# Editing a minibinder against a DUF1905 protein

The target is a DUF1905 domain-containing protein from an Acidimicrobiia bacterium.

Target sequence: MTDRDGGAGYSFSGRLFQTETEAAWVFVGLPAEAADEIAEATTPGRGFGSIRVTARIGSTEWQTSLFPSREFGTYLLPIKRAVRERERIDTGESADVWICLIEQ

Starting binder: QESEEYLELLRQAYNFLRDMYETLKDDADDSPESKKEILRFIIKMALSSGSSEFEKFAEKLIKAFEEEQ

Folding the sequences together gives this model.
């Protein structure tokens, strides 16, 4: 499905999940291969903070950041409400996601 | 030389905090309770980032917020 060499974009399918908080924030986790590619393409082996990306689902493209999470063992990509409303997707569904690094 | 390293760490921390806040704020109401929940979640994510330097920075932010009151 996804095959990325040299830093183009990276595509994956991920399942949307929400936090257990009162405000239900929604994320998708990067699969391990995508997370490894992203970590390698930015600051080698550091994983300090967010990594800015352009993300796309369906016809909607937006800028956001990946957030490292030791709990999930990967980067988390937030899927904000405006994107979910426009693409008519919700928690529990899977989406085809494209991401591309932005100059940091 | 040391200051340049701190500036880069601070820049990364700022980008993390800014982007996380904007994301969480967008999906929450504008109440004081929601703002506290956002802050709490940001701190949780920072402490689980896997970077000891970033985790130490997050602890300093916690202390600063506690002292503001």
């Amino acid at each position: 499905m996804t095959d990325r060499d040299g830093g183009a974009g990276y595509s994956f399918s991920g399942r949307l999940f929400q936090t257990e908080t009162e405000a239900a924030w929604v994320f998708v986790g990067l699969p391990a291969e995508a997370a490894d590619e992203i970590a390698e393409a930015t600051t080698p082996g550091r994983g300090f903070g967010s990594i800015r990306v352009t993300a796309r689902i369906g016809s909607t493209e937006w800028q956001t950041s990946l957030f490292p999470s030791r709990e999930f063992g990967t980067y988390l990509l937030p899927i904000k409400r405006a994107v979910r409303e426009r693409e008519r997707i919700d928690t529990g569904e899977s989406a085809d996601v494209w991401i591309c690094l932005i100059e940091q | 030389q040391e200051s340049e390293e701190y500036l880069e760490l601070l820049r990364q921390a700022y980008n993390f905090l800014r982007d996380m806040y904007e994301t969480l704020k967008d999906d929450a109401d504008d109440s004081p309770e929601s703002k506290k929940e956002i802050l709490r979640f940001i701190i949780k994510m920072a402490l689980s980032s896997g970077s000891s330097e970033f985790e130490k920075f997050a602890e300093k932010l916690i202390k600063a917020f506690e002292e503001e009151q």

All structures and outcomes here are computed, and none has been confirmed by experiment.

## Step 1: D19N

Is there any binding benefit from D19N, in the binder's first helix?

Prediction: None, it is a liability. D19 forms a salt bridge with target R52, hydrogen-bonds to target S65, and rests against S65 and F67. Asparagine only grazes these residues. Its size is similar, so the missing negative charge is the likely cause.

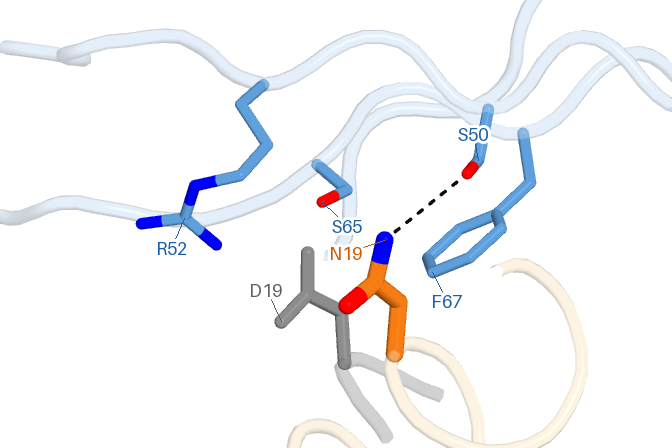
D19N beside target S50, R52, S65 and F67, with the old side chain gray, the new one orange and the target blue. The close-ups each come from a single predicted structure, whose polar contacts are dashed; the text follows the consensus of the predictions, so the two can differ.

## Step 2: K44T

Would K44T, in the second helix, set this binder back?

Prediction: Yes, binding worsens. K44 makes a salt bridge with target E71, which short, uncharged threonine cannot replace. The variant has no reliable modelled position on the target, so its contacts are unknown.

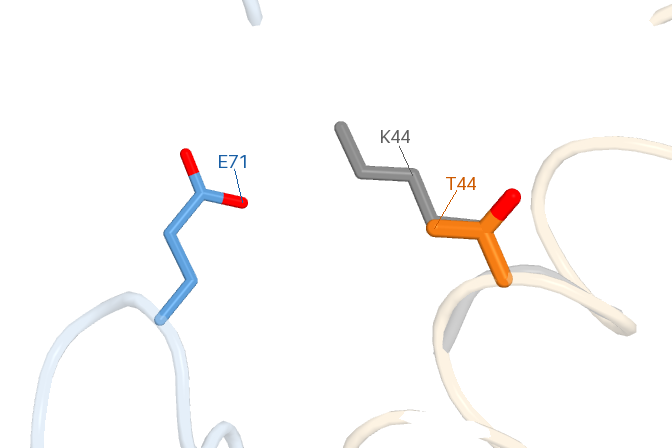
K44T with target E71.

## Step 3: I38F + S49W + G50E

Is I38F + S49W + G50E beneficial, detrimental or neutral?

Prediction: Detrimental. In the second helix, F38 lies against target W25, as isoleucine does. In the following loop, W49 turns a faint touch into packing on target F48 and P68, while E50 still only brushes target R70. Binder E37 and S51 lose contacts. No single edit can be blamed.

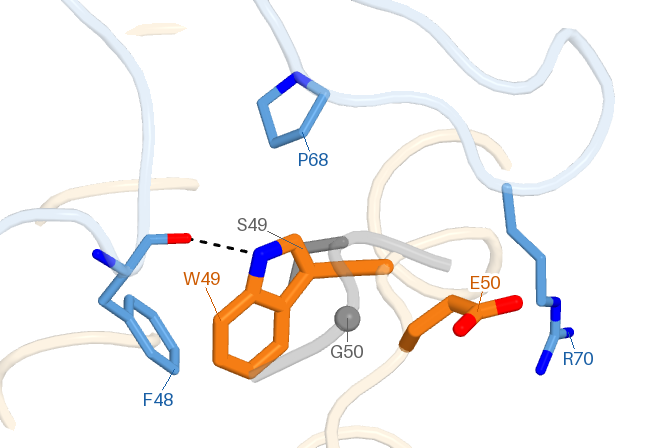
S49W and G50E with target F48, P68 and R70.

## Step 4: K44Q

Does binding gain anything from K44Q?

Prediction: No, it suffers. Glutamine is longer than threonine, yet the complex again cannot be placed with confidence. Both replacements remove the charge that pairs with target E71, suggesting that polarity alone is insufficient here.

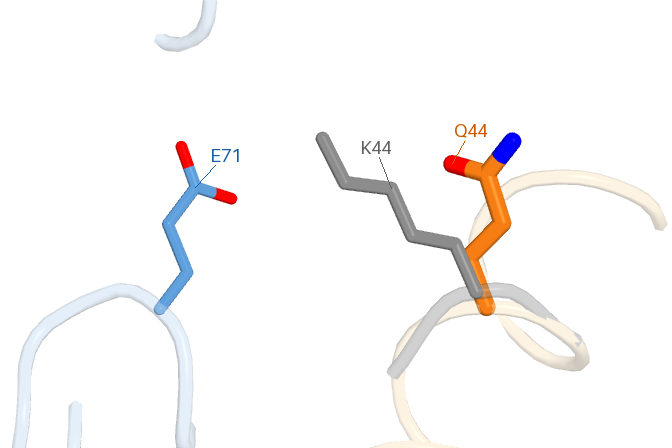
K44Q with target E71.

## Step 5: L24R

Would L24R, late in the first helix, be a step backward?

Prediction: Yes, binding worsens sharply. L24 packs against target W25 and hydrogen-bonds to it through the binder's backbone. Arginine yields no dependable binding arrangement, plausibly because a long, charged side chain cannot reproduce leucine's hydrophobic fit.

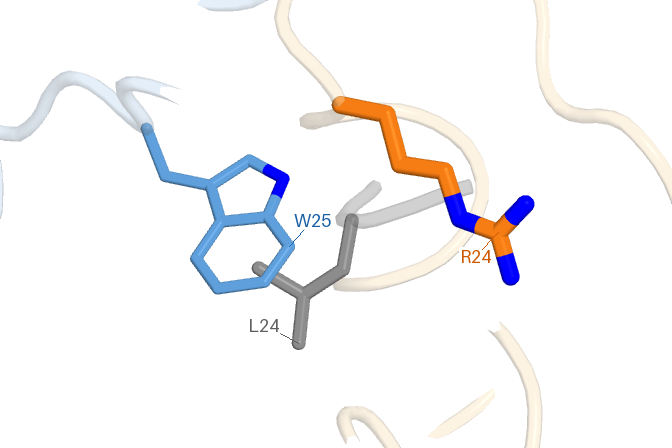
L24R with target W25, the variant overlaid on the earlier design's pose.

## Step 6: S48N

Which label fits the loop edit S48N: beneficial, detrimental or neutral?

Prediction: Beneficial. Serine and asparagine make the same backbone-to-backbone hydrogen bond with target R70, and binder E53 loses its packing on target F48. These contacts do not explain the gain. S48N enters the baseline, the best design so far, on which further edits are made.

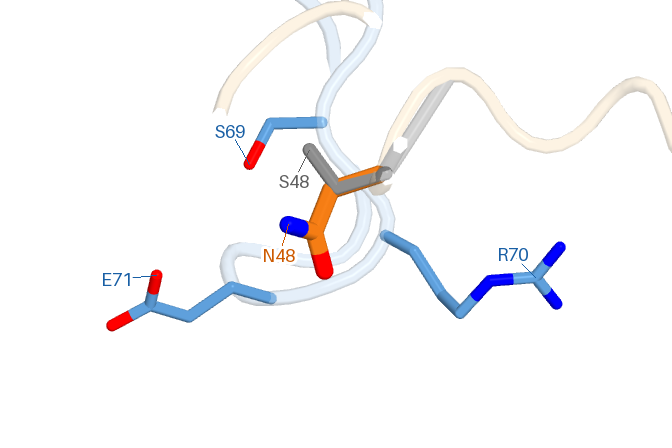
S48N with target S69, R70 and E71.

## Step 7: D26E + D27N + S49H

Does D26E + D27N + S49H offer any binding benefit?

Prediction: None, it is a serious liability. At the end of the first helix, D27 hydrogen-bonds with target R81 and forms a salt bridge with target R84. N27 loses these bonds, merely resting on target W25 and K80. E26 gives up a faint touch on R81. In the loop, H49 packs on target F48 and P68 and bonds to F48's backbone. Losing D27's bonds may outweigh that, but the edits are not separated.

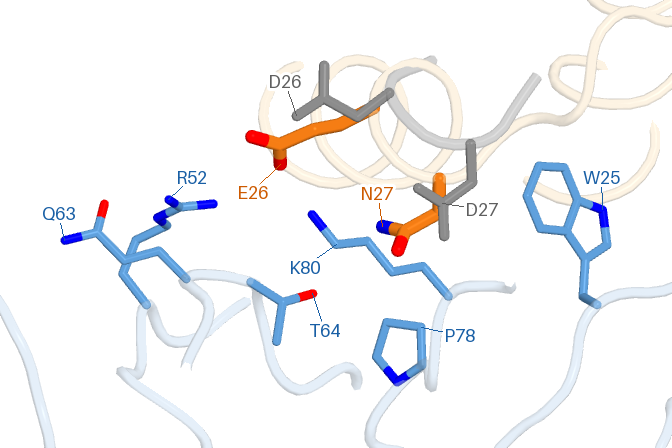
D27N and D26E with target W25, R52, Q63, T64, P78 and K80, the old binder overlaid on the new pose.

## Step 8: F54W

Would F54W, in the third helix, cost this binder ground?

Prediction: Yes, a great deal. Tryptophan keeps phenylalanine's packing on target F48 and adds a hydrogen bond to its backbone. Binder A13 and F16 also gain contact with F48. The larger ring may distort the fit, though the contacts show no clear cause.

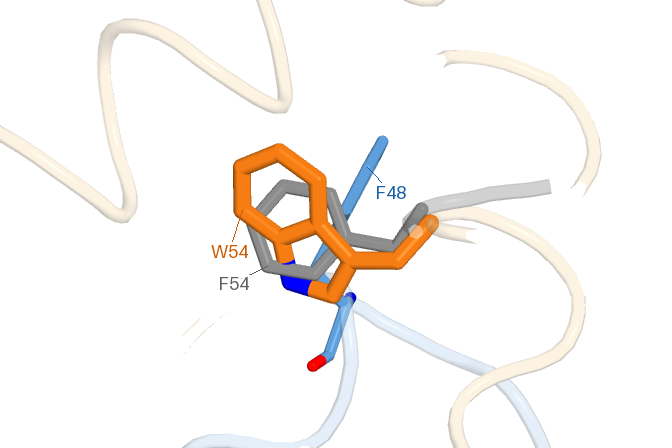
F54W with target F48.

## Step 9: N15S + M20W + D27E

Choose one label for N15S + M20W + D27E: beneficial, detrimental or neutral.

Prediction: Strongly detrimental. All three sit in the first helix. S15 loses a slight touch on target S50, while E27 preserves the salt bridge with target R84. W20 keeps methionine's contact with target F67 and adds P68, but binder F16 and D19 both lose F67. Crowding by tryptophan is one possible explanation, untested on its own.

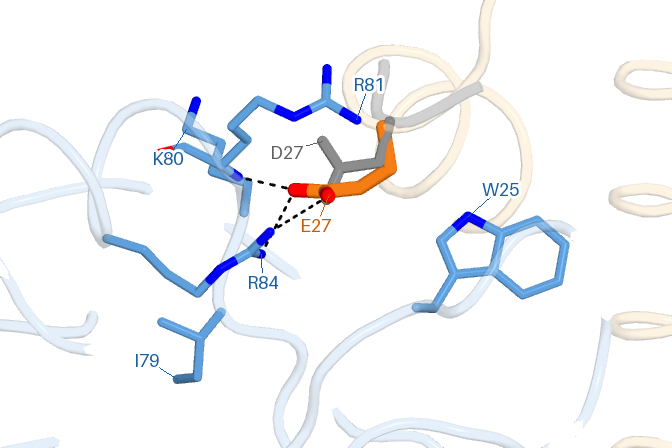
D27E with target W25, I79, K80, R81 and R84.

## Step 10: L24A

Is there a binding advantage in L24A?

Prediction: No, it does major harm. Alanine removes most of the side chain that meets target W25, and no trustworthy complex emerges. Both alanine and arginine retain a backbone able to hydrogen-bond, so leucine's size and hydrophobic shape appear to be what matters.

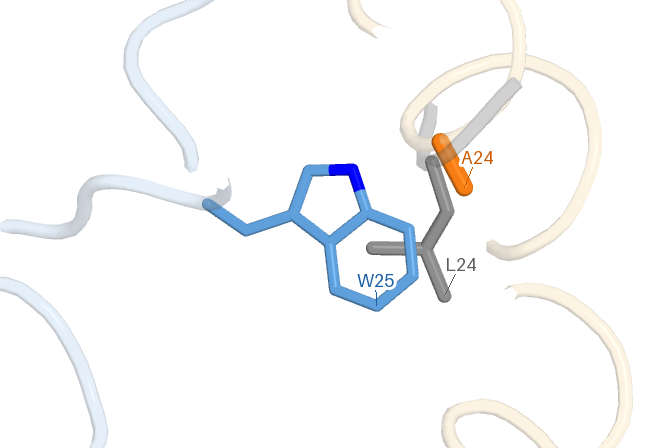
L24A with target W25.

## Step 11: D27M

Would D27M be a step backward for this binder?

Prediction: Yes, a large one, and the binder's placement becomes uncertain. Methionine cannot pair with target R84 or replace aspartate's hydrogen bond to the target R81 backbone. This single edit supports the idea that a short, acidic side chain suits this basic patch.

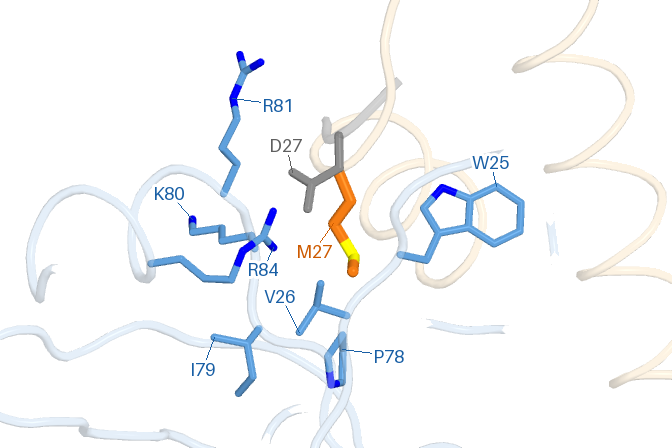
D27M with target W25, V26, P78, I79, K80, R81 and R84.

## Step 12: S49T

Would you call the loop edit S49T beneficial, detrimental or neutral?

Prediction: Beneficial. Serine only skims target P68, whereas threonine packs against it, probably through its extra methyl group. Binder Q12 also gains hydrogen bonds to the backbone of target F48 and G49, and binder K44 regains its salt bridge with target E71. S49T joins the baseline.

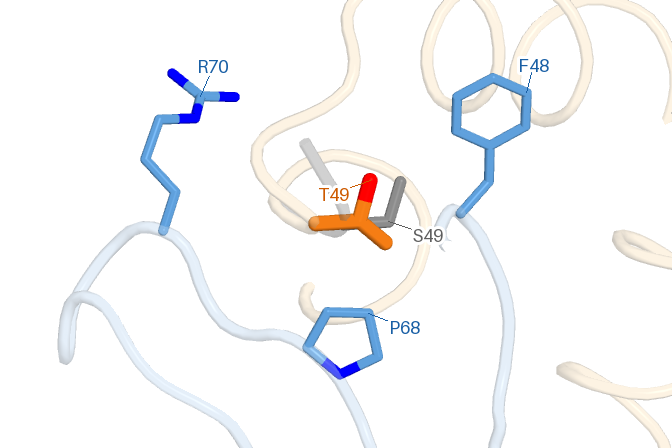
S49T with target F48, P68 and R70.

## Step 13: Y6E + N15K + I38L

Is there any binding benefit from Y6E + N15K + I38L?

Prediction: Yes, a benefit. N15 hardly reaches target S50, but the longer K15 hydrogen-bonds to both its side chain and its backbone. L38 maintains the packing on target W25, and position 6, in the first helix, makes no lasting contact either way. Binder Q12 loses its new bonds. Lysine is a plausible contributor, but the credit belongs to the group, and all three enter the baseline.

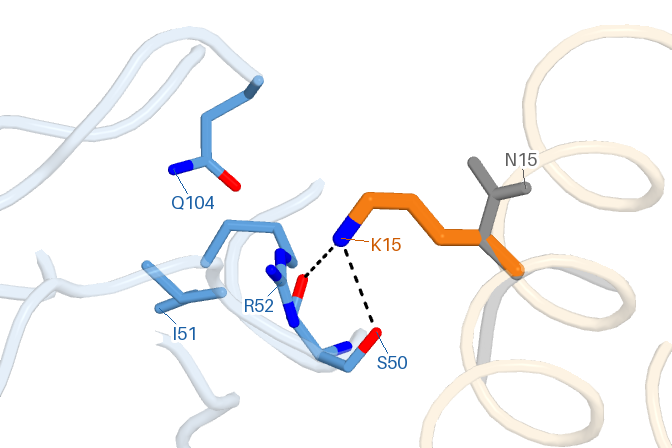
N15K with target S50, I51, R52 and Q104.

## Step 14: F16M + A28F + T49V

Would F16M + A28F + T49V set the design back?

Prediction: Yes, binding worsens greatly. In the first helix, M16 loses phenylalanine's contact with target F67, and neighbouring K15 loses its bonds to target S50. Loop residue V49 trades target P68 for F48. In the loop after the first helix, F28 packs on target A24 and W25, which alanine only grazes. Disruption around S50 and F67 may dominate, though no edit is isolated.

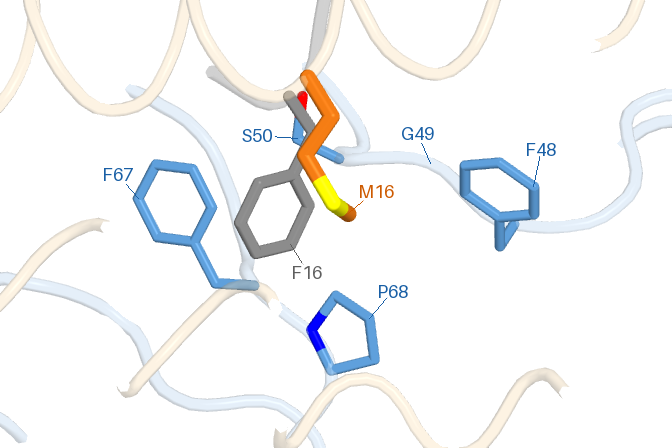
F16M with target F48, G49, S50, F67 and P68.

## Step 15: T23A + F54L + F57Y

Pick a label for T23A + F54L + F57Y: beneficial, detrimental or neutral.

Prediction: Beneficial. In the first helix, T23 rests on target P78, while A23 meets target F67, and binder L24 gains target F27. In the third helix, L54 keeps target F48 but lets go of G49. Position 57 has no persistent contact before or after. Smaller side chains may let the surfaces settle together, though individual contributions are unknown. All three are carried into the baseline.

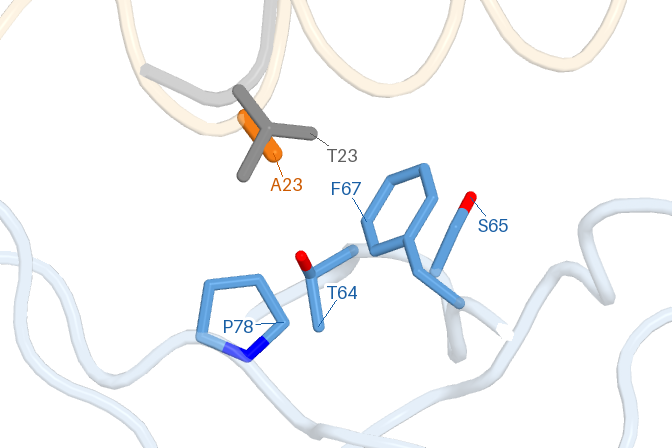
T23A with target T64, S65, F67 and P78.

## Step 16: E53A

Does E53A, in the third helix, bring any binding benefit?

Prediction: None, it is a drawback. Neither side chain contacts the target consistently, so the effect is probably indirect. Binder D19 loses its hydrogen bond to target S65, and binder N48 exchanges a bond to target R70 for bonds to E71.

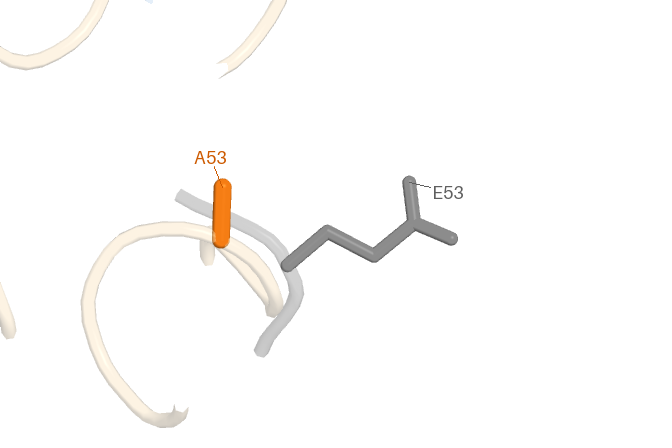
E53A, with the old binder overlaid on the new pose and no target residue close enough to draw.

## Step 17: K56A + A58G + E67A

Would K56A + A58G + E67A be a step backward?

Prediction: Yes, binding weakens. These third-helix positions make no regular target contact before or after, yet binder D19 again loses its bond to target S65. Glycine may destabilize the helix, but the contacts cannot settle which edit is responsible.

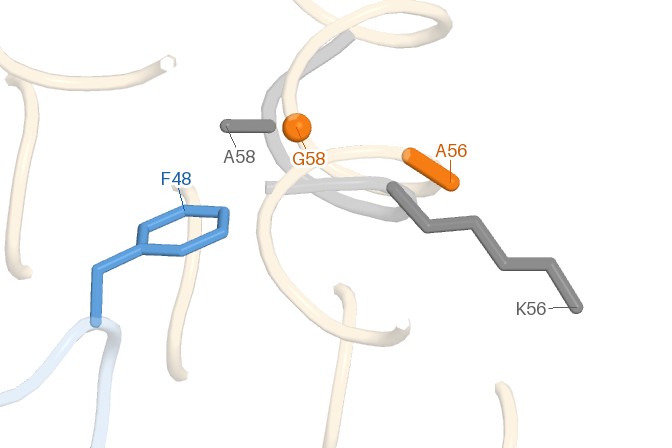
A58G and K56A with target F48.

## The final design

The best design is the baseline from step 15, carrying Y6E + N15K + T23A + I38L + S48N + S49T + F54L + F57Y. Its interface is modelled with confidence, and it is predicted to bind far better than the starting binder.

Final binder: QESEEELELLRQAYKFLRDMYEALKDDADDSPESKKELLRFIIKMALNTGSSELEKYAEKLIKAFEEEQ

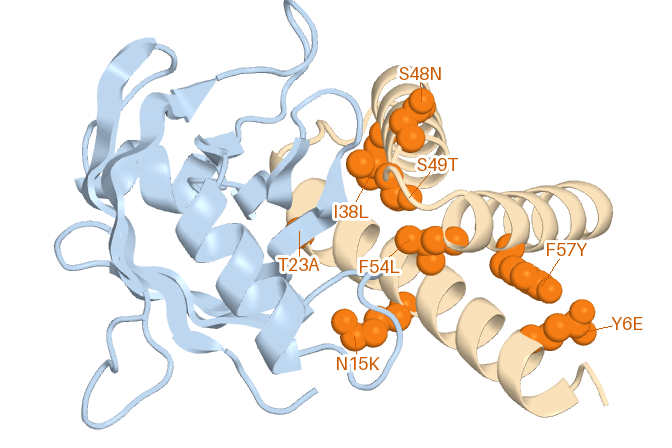
The final complex, with the target pale blue, the binder pale orange and side chains that differ from the start as orange spheres.

## What this target wants

The predictions favor well-fitted hydrophobic side chains against the target's aromatic residues. Binder L24, L38 and F41 cover target W25, with leucine at 24 especially hard to replace. Binder F16, M20 and A23 meet target F67, while L9, Q12, S51 and L54 surround target F48.

Around these patches, they favor specific polar residues. Binder D27 pairs with target R81 and R84. Binder D19 bonds to target S50 and S65, although its original salt bridge with R52 is absent from the final model. Binder K44 pairs with a glutamate, initially target E71 and finally E20. Asparagine at binder position 48 and threonine at 49 each help on their own, while lysine at 15, reaching target S50, has support only as part of a group.

The predictions argue against removing the charge at binder positions 19, 27 or 44, putting alanine or arginine at 24, or enlarging 54 to tryptophan. They also advise caution with extra bulk and with edits away from the interface, since new contacts can accompany weaker modelled binding and residues that do not touch the target can still matter.